User: The target is an opioid growth factor receptor-related protein from Halomonas, possibly just one domain of it.

Target sequence: AFANDESLRMNHRHSLDVMLAFFGLMREEHHVQALPTLNMREHIWLKRGGHNHLRISRIIRSLHLCHQPALATAFQQAVIEIGTQQGVVSEQSVGYWRAVRLTAWHEARQ

Starting binder sequence: SLTMKEEMIKLFLEFLEAVKEYNPKAYKKAMKMFKKFLKRIKSSSDDDDDDDDDDDDDDILMLADARFQILDIVRRELEKES

Computed backbone of the complex, before any changes:
Amino acid sequence: AFANDESLRMNHRHSLDVMLAFFGLMREEHHVQALPTLNMREHIWLKRGGHNHLRISRIIRSLHLCHQPALATAFQQAVIEIGTQQGVVSEQSVGYWRAVRLTAWHEARQ
Amino acid sequence: SLTMKEEMIKLFLEFLEAVKEYNPKAYKKAMKMFKKFLKRIKSSSDDDDDDDDDDDDDDILMLADARFQILDIVRRELEKES
Repeated sequence: AFANDESLRMNHRHSLDVMLAFFGLMREEHHVQALPTLNMREHIWLKRGGHNHLRISRIIRSLHLCHQPALATAFQQAVIEIGTQQGVVSEQSVGYWRAVRLTAWHEARQ
Repeated sequence: SLTMKEEMIKLFLEFLEAVKEYNPKAYKKAMKMFKKFLKRIKSSSDDDDDDDDDDDDDDILMLADARFQILDIVRRELEKES
């Protein structure tokens, strides 16, 4: 059945890992953490705003819609924590990232 | 980098071939969207070259973003059959 298509989920996780590397992050199973090389000059998503913050929202949404909520939650938590602790991401961007979580949580209850 | 961009395109095509095996209809929609996306990138490259500093990074992020959008399309088509 389609819901158990592990190949599709593996390809989806691979796409996530490519984006993570570009953001200076890495994943082990359902845990996302910063690479030692993370820095604001190369990983510009750490700045106050920008197009990458919208891309982060879309990634969180995609992971939820593709039935990978543990990864969605892990990625969301990591970008909020790392973005505010090692970067200067705006409260507005954090709000957008949190709203994606609320939308997915509401859909799961229906 | 050009090498990373080429690798991402290759990996994306491999993903689409996996989709084709499971759902030809979803594959057709995904490939149509991917071709439109590639045409848009080529057209933008030809017309205006403002600055080299951000072009490769933007292209790579745009490509990865397109992969996520196409994953949503594929998922929706596959769920219609369940």

Expert: All structures and outcomes here are computed predictions, with no experimental check.

User: What happens to affinity with R67N and D72E, both in the binder's third helix?

Expert: The starting design has no reliable pose, so neither original residue has known contacts. Predicted affinity falls. The variant's placement is also uncertain, leaving the drop unexplained.

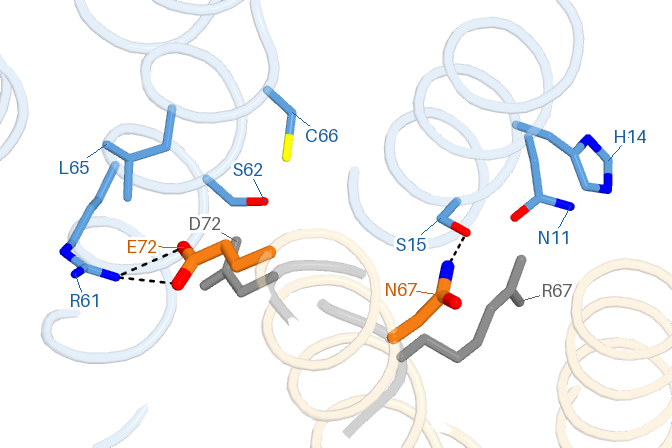
R67N and D72E near target N11, S15 and R61, with old side chains gray, new ones orange and target residues blue. These views use one predicted model apiece and draw its polar contacts as dashes; the description keeps to bonds found in a majority of the models.

User: Suppose I introduce Y22I in the first helix, along with R67Y. What happens to binding?

Expert: Predicted binding decreases. Both positions become less polar, but without a trustworthy pose I can't link that to the loss.

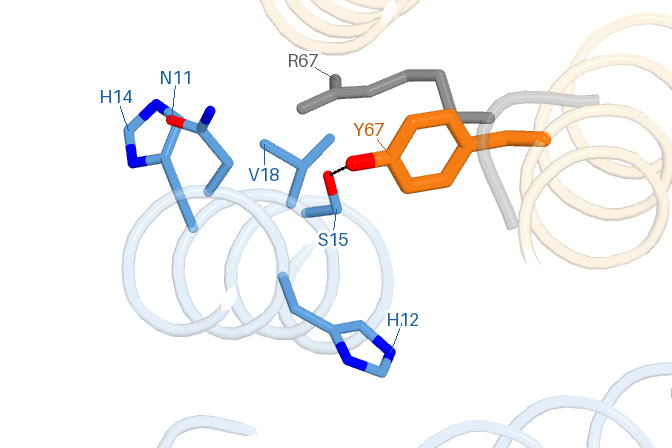
R67Y with target N11, H12 and S15.

User: Is the variant with F68K and E79I, both in the third helix, a stronger binder?

Expert: No, it's predicted to be weaker. One site gains a charge and the other loses one, and their partners remain unknown.

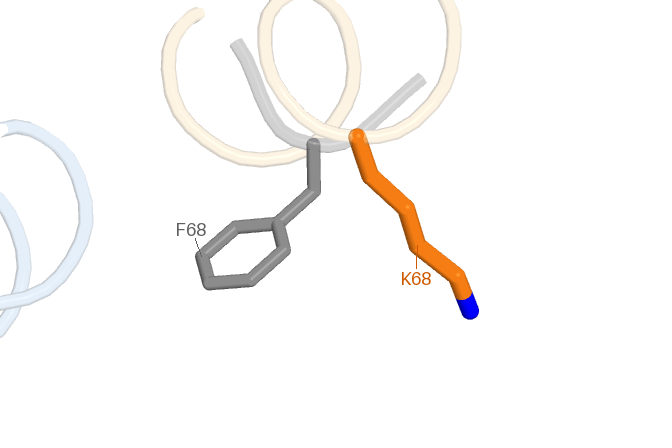
F68K, with the old binder overlaid on the new pose and no target residue close enough to draw.

User: How does affinity respond to I60M and F68Q in that helix?

Expert: Computed affinity falls. Polar replacements for F68 have now fared poorly twice, though always alongside another mutation and without a dependable pose.

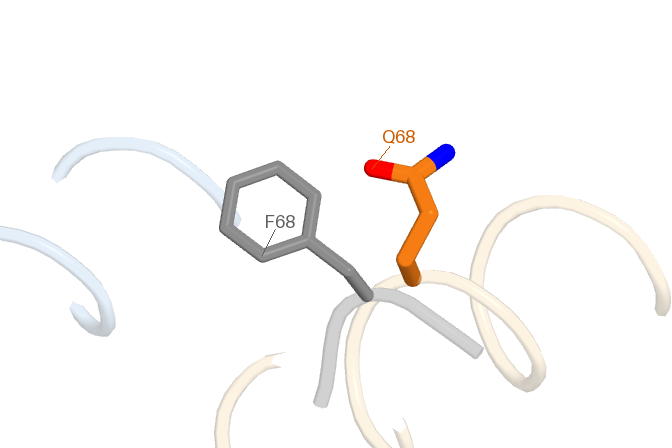
F68Q, with the old binder overlaid on the new pose and no target residue in drawing range.

User: What happens to binding if I pair D57N, also in the third helix, with E79I?

Expert: Modelled binding decreases. Removing these negative charges yields no clear pose, and I can't tell which mutation is responsible.

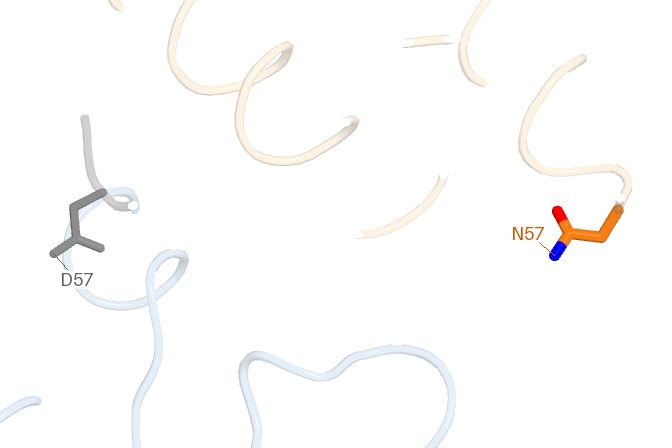
D57N, with the old binder overlaid on the new pose and no target residue near enough to show.

User: Do R75S and L78M, toward the end of that helix, make a stronger binder?

Expert: No, it's expected to bind about as well. Its placement stays unresolved, and neither mutation is kept.

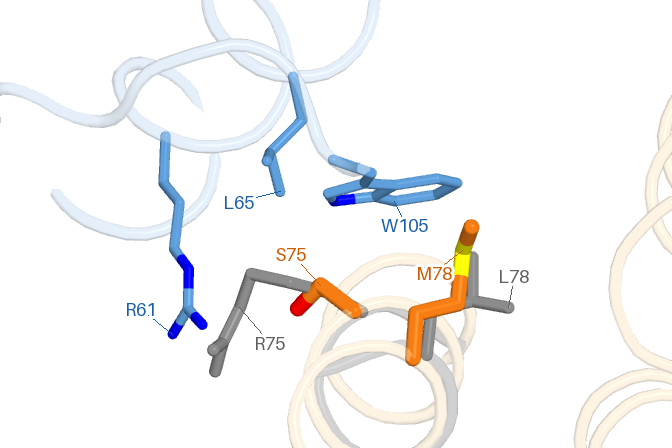
R75S and L78M near target R61, L65 and W105, with the old binder overlaid on the new pose.

User: What do I60F and L78D do to affinity?

Expert: Predicted affinity falls. Aspartate generally suits helices and oily surfaces less well than leucine, but no reliable contacts support that explanation.

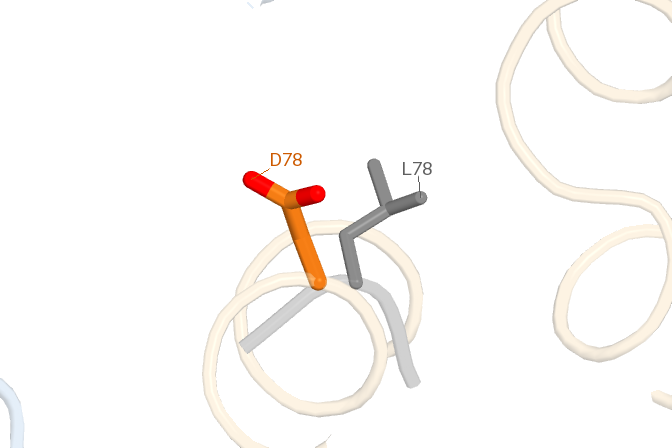
L78D, with the old binder overlaid on the new pose and no target residue close enough to draw.

User: Say I introduce L11M in the first helix and A64K in the third. What happens to binding?

Expert: Computed binding decreases, again with no credible pose to explain it. The starting sequence remains the best design so far.

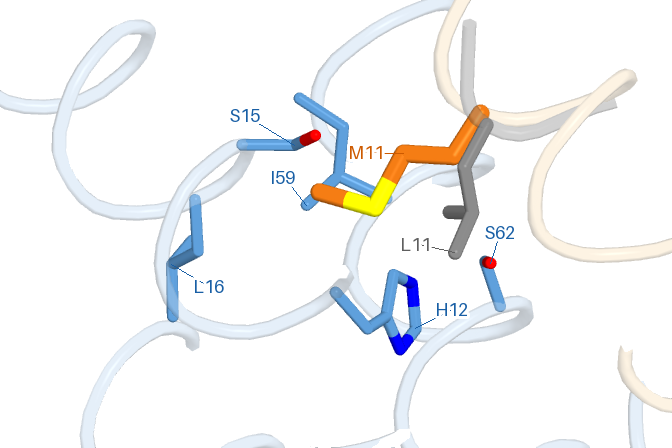
L11M near target H12, S15 and I59, with the old binder overlaid on the new pose.

User: Is the variant with D57N and R75M a stronger binder?

Expert: Neither D57 nor R75 has an established partner. Yes, it's predicted to be stronger, and it becomes the best design so far. A confident pose emerges, with binder N57 against target F22 and binder M75 against target L65. Uncharged side chains plausibly suit these hydrophobic neighbors better. D57N didn't help when paired with E79I, but that doesn't isolate R75M, so both mutations carry forward with shared credit.

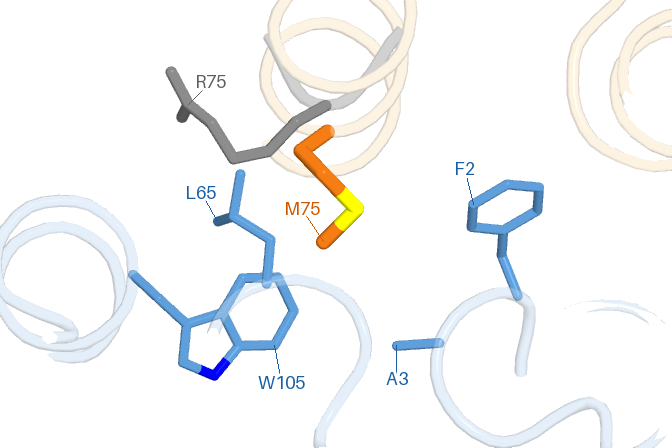
R75M near target F2, L65 and W105, with the old binder overlaid on the new pose.

User: From there, what happens to affinity with Y22K and L71V?

Expert: Binder Y22 touches target A1 and F2 and hydrogen-bonds to D5, while binder L71 in the third helix rests against target F2, S62, L65 and C66.

Predicted affinity holds steady. K22 forms a salt bridge with target D5, and the shorter V71 touches target H12 instead. Binder F68 also picks up target M19, and binder Q69 picks up target R58. Gains and losses may cancel, and neither mutation is kept.

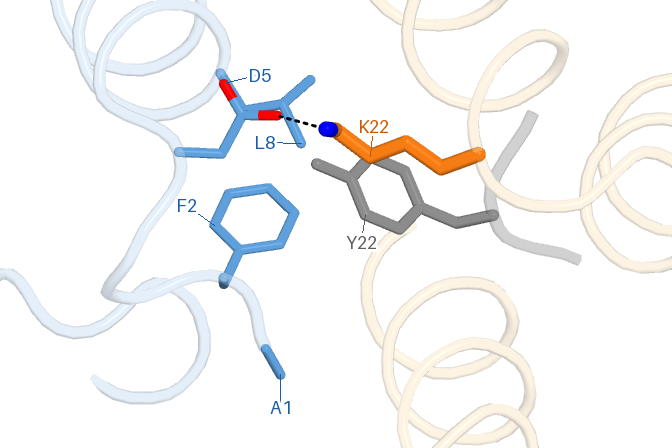
Y22K with target A1, F2, D5 and L8.

User: If I introduce M8Y and Y22F in the first helix, what happens to binding?

Expert: Binder M8 lies against target S15, V18 and M19, and binder Y22 has its hydrogen bond to target D5.

Modelled binding decreases sharply, and the pose becomes uncertain. A rigid ring may not fit where flexible methionine does, and phenylalanine lacks the hydroxyl that bonds to D5. Either could be the cause.

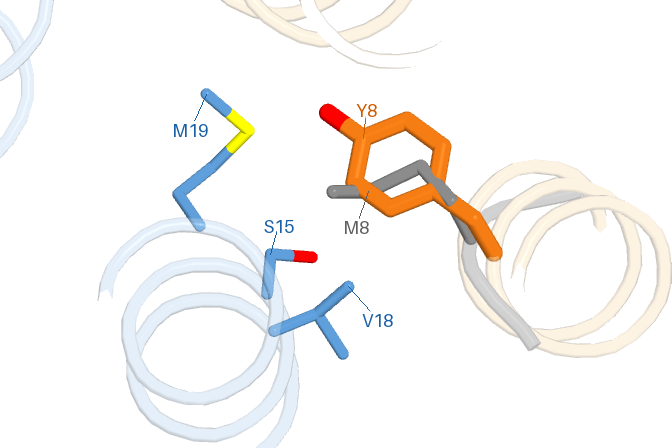
M8Y near target S15, V18 and M19, with the variant overlaid on the earlier pose.

User: Do L61E and F68L in the third helix give a stronger binder?

Expert: Binder L61 touches target F22 and R55, and binder F68 touches target R58 and S62.

Yes, the prediction is stronger, making this the best design so far, with both mutations kept. E61 retains leucine's contacts and adds a hydrogen bond to target N52 and a salt bridge with R55. Glutamate seems well suited here, since its carbon stem can pack while its charged tip reaches polar partners. L68 stays hydrophobic and sits against target R58 and I59. I can't separate their contributions.

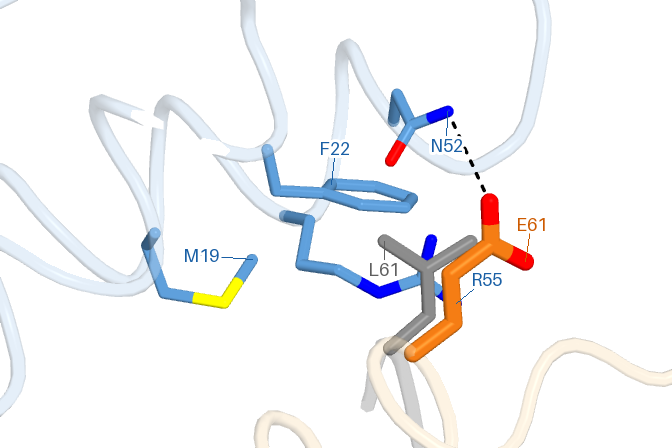
L61E with target F22, N52 and R55.

User: How does affinity change with F15L in the first helix and I60P?

Expert: Binder F15 contacts target L8, and binder I60 contacts target M19 and F22.

Predicted affinity falls steeply, and no reliable pose remains. Proline lacks the backbone hydrogen a helix needs, so it may distort the third helix at the interface. The smaller L15 could also contribute.

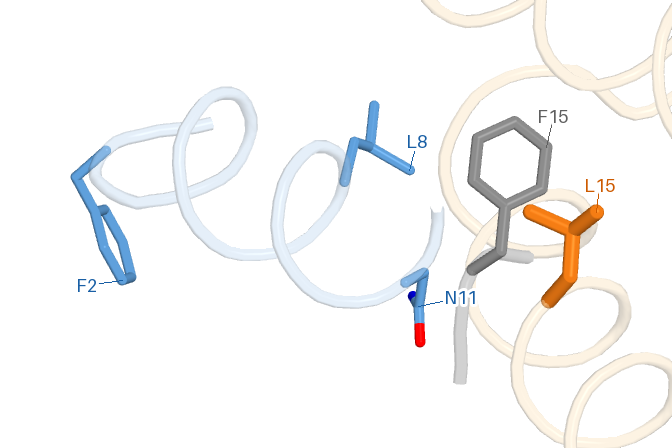
F15L with target F2, L8 and N11.

User: Suppose I combine F15Y and R67Y. What happens to binding?

Expert: Binder F15 leans on target L8. Binder R67 hydrogen-bonds to target N11, H12 and S15, and also packs against S15.

Computed binding decreases. Y15 touches target L8, N11 and H12, while Y67 touches target S15 and M19 but keeps only the hydrogen bond to S15. Elsewhere, binder V19, A64 and L68 gain contacts, but binder M4 and E7 leave target V18, and binder L11 loses its backbone hydrogen bond to target N11. Tyrosine probably can't replace arginine's spread of hydrogen-bond donors.

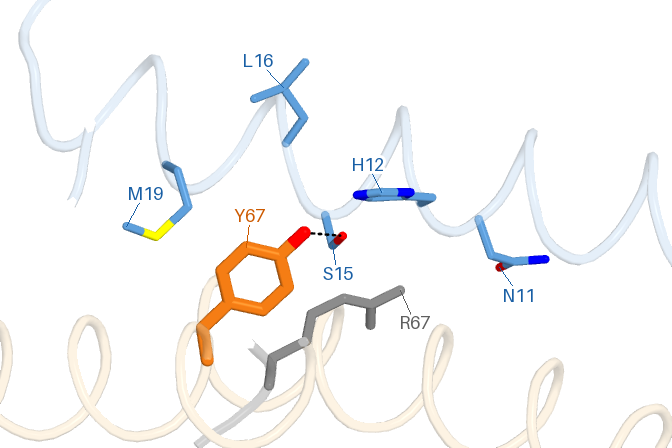
R67Y with target N11, H12, S15 and M19.

User: Is the variant with M8W and Y22L a stronger binder?

Expert: In the best design so far, binder M8 sits against target V18 and M19, and binder Y22 touches and hydrogen-bonds to target D5.

No, it's predicted to be much weaker, with no dependable pose. Like M8Y with Y22F, it puts a bulky ring at position 8 and removes the polar group at 22, so the two explanations remain entangled.

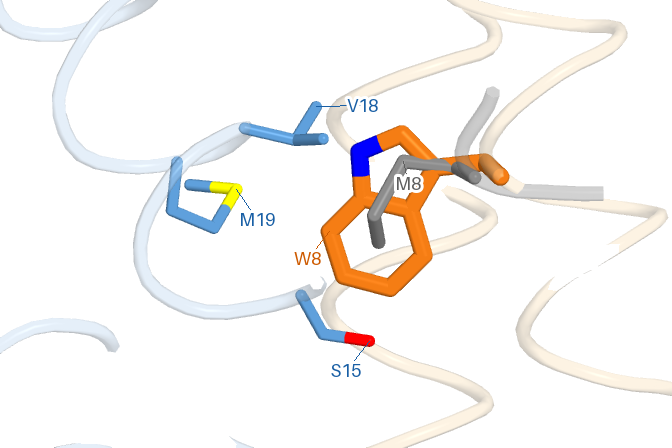
M8W with target S15, V18 and M19.

User: What happens to affinity with F15Y and Y22H?

Expert: The original partners are again target L8 for binder F15 and target D5 for binder Y22.

Modelled affinity holds steady, and neither mutation is kept. Y15 touches target L8 and N11, while H22 gives up D5 and rests on target F2. The bond to D5 therefore looks dispensable here. F15Y also appears tolerated, which points toward R67Y as the cause of their joint decline.

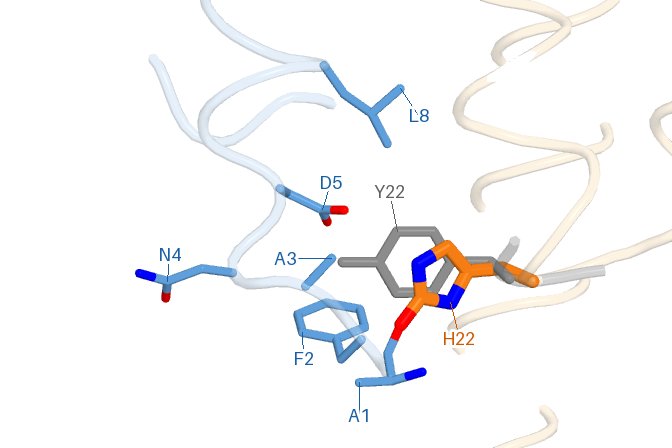
Y22H with target F2, D5 and L8.

User: Say I introduce D58E and I60M in the third helix. What happens to binding?

Expert: Binder D58 has no lasting target contact, and binder I60 lies against target M19 and F22.

Predicted binding stays put. E58 is likewise without a partner, M60 touches only target F22, and binder R67 loses its packing against target S15. Both swaps largely preserve side-chain chemistry, which may be why they matter little. Neither carries forward.

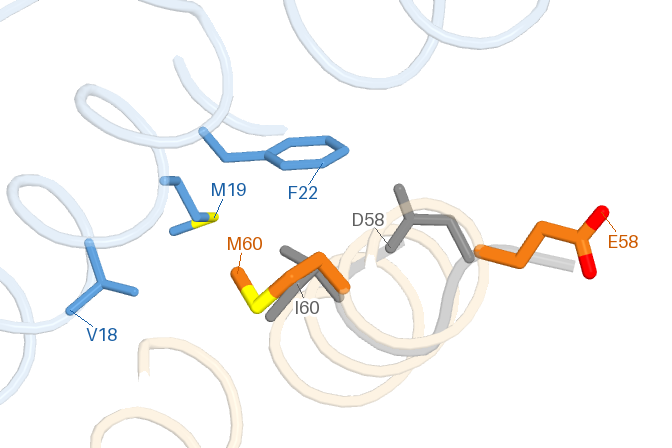
D58E and I60M, with target V18, M19 and F22.

User: Do D53A and A64M in the third helix make a stronger binder?

Expert: Binder D53 makes no consistent target contact, and binder A64 touches only target M19.

Yes, it's predicted to be much stronger, and both mutations are kept. M64 extends across target M19, F22 and F23, and binder R67 gains packing against target H12. Methionine likely fills a hydrophobic patch that alanine leaves mostly uncovered. A53 has no steady partner, but it could favor the helix or ease repulsion in that acidic stretch, so A64M can't take sole credit.

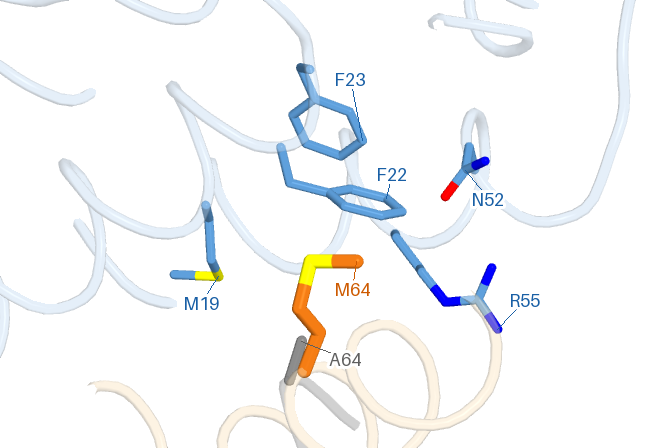
A64M with target M19, F22 and F23.

User: Which design is best overall, and what does this target want?

Expert: The best carries D53A, D57N, L61E, A64M, F68L and R75M. It has a confident modelled interface and is predicted to bind far better than the start.

Final sequence: SLTMKEEMIKLFLEFLEAVKEYNPKAYKKAMKMFKKFLKRIKSSSDDDDDDDADDDNDDIEMLMDARLQILDIVMRELEKES

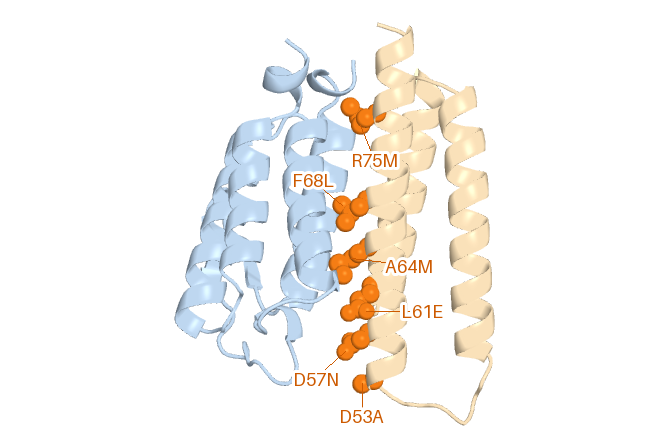
The final complex, with the target pale blue, the binder pale orange and side chains that differ from the start as orange spheres.

The predictions favor hydrophobic coverage from the binder's third helix. Binder M64 spans target M19, F22 and F23, with binder N57 and I60 also on F22. Binder L68 meets target R58 and I59, binder L71 meets target H12, S62 and C66, and binder M75 and L78 now cover target F2.

Around these, they favor matched polar groups: arginine at binder 67 for target N11, H12 and S15, and glutamate at binder 61 for target N52 and R55. Binder D65 and D72 form salt bridges with target R55 and R61 respectively, and binder E79 hydrogen-bonds to target W105. Binder R76 lies near the like-charged target R61, a possible liability that remains untested.

In the first helix, binder M4, E7 and M8 cover target V18, and binder L11 lies along target H14 and S15. The models favor keeping methionine at 8, a ring at 15 for target L8, and a side chain with a polar group at 22, near target D5.

They disfavor proline at binder 60, bulky aromatics at 8, purely hydrophobic residues at 22 and giving up R67, although each of these warnings rests on paired mutations.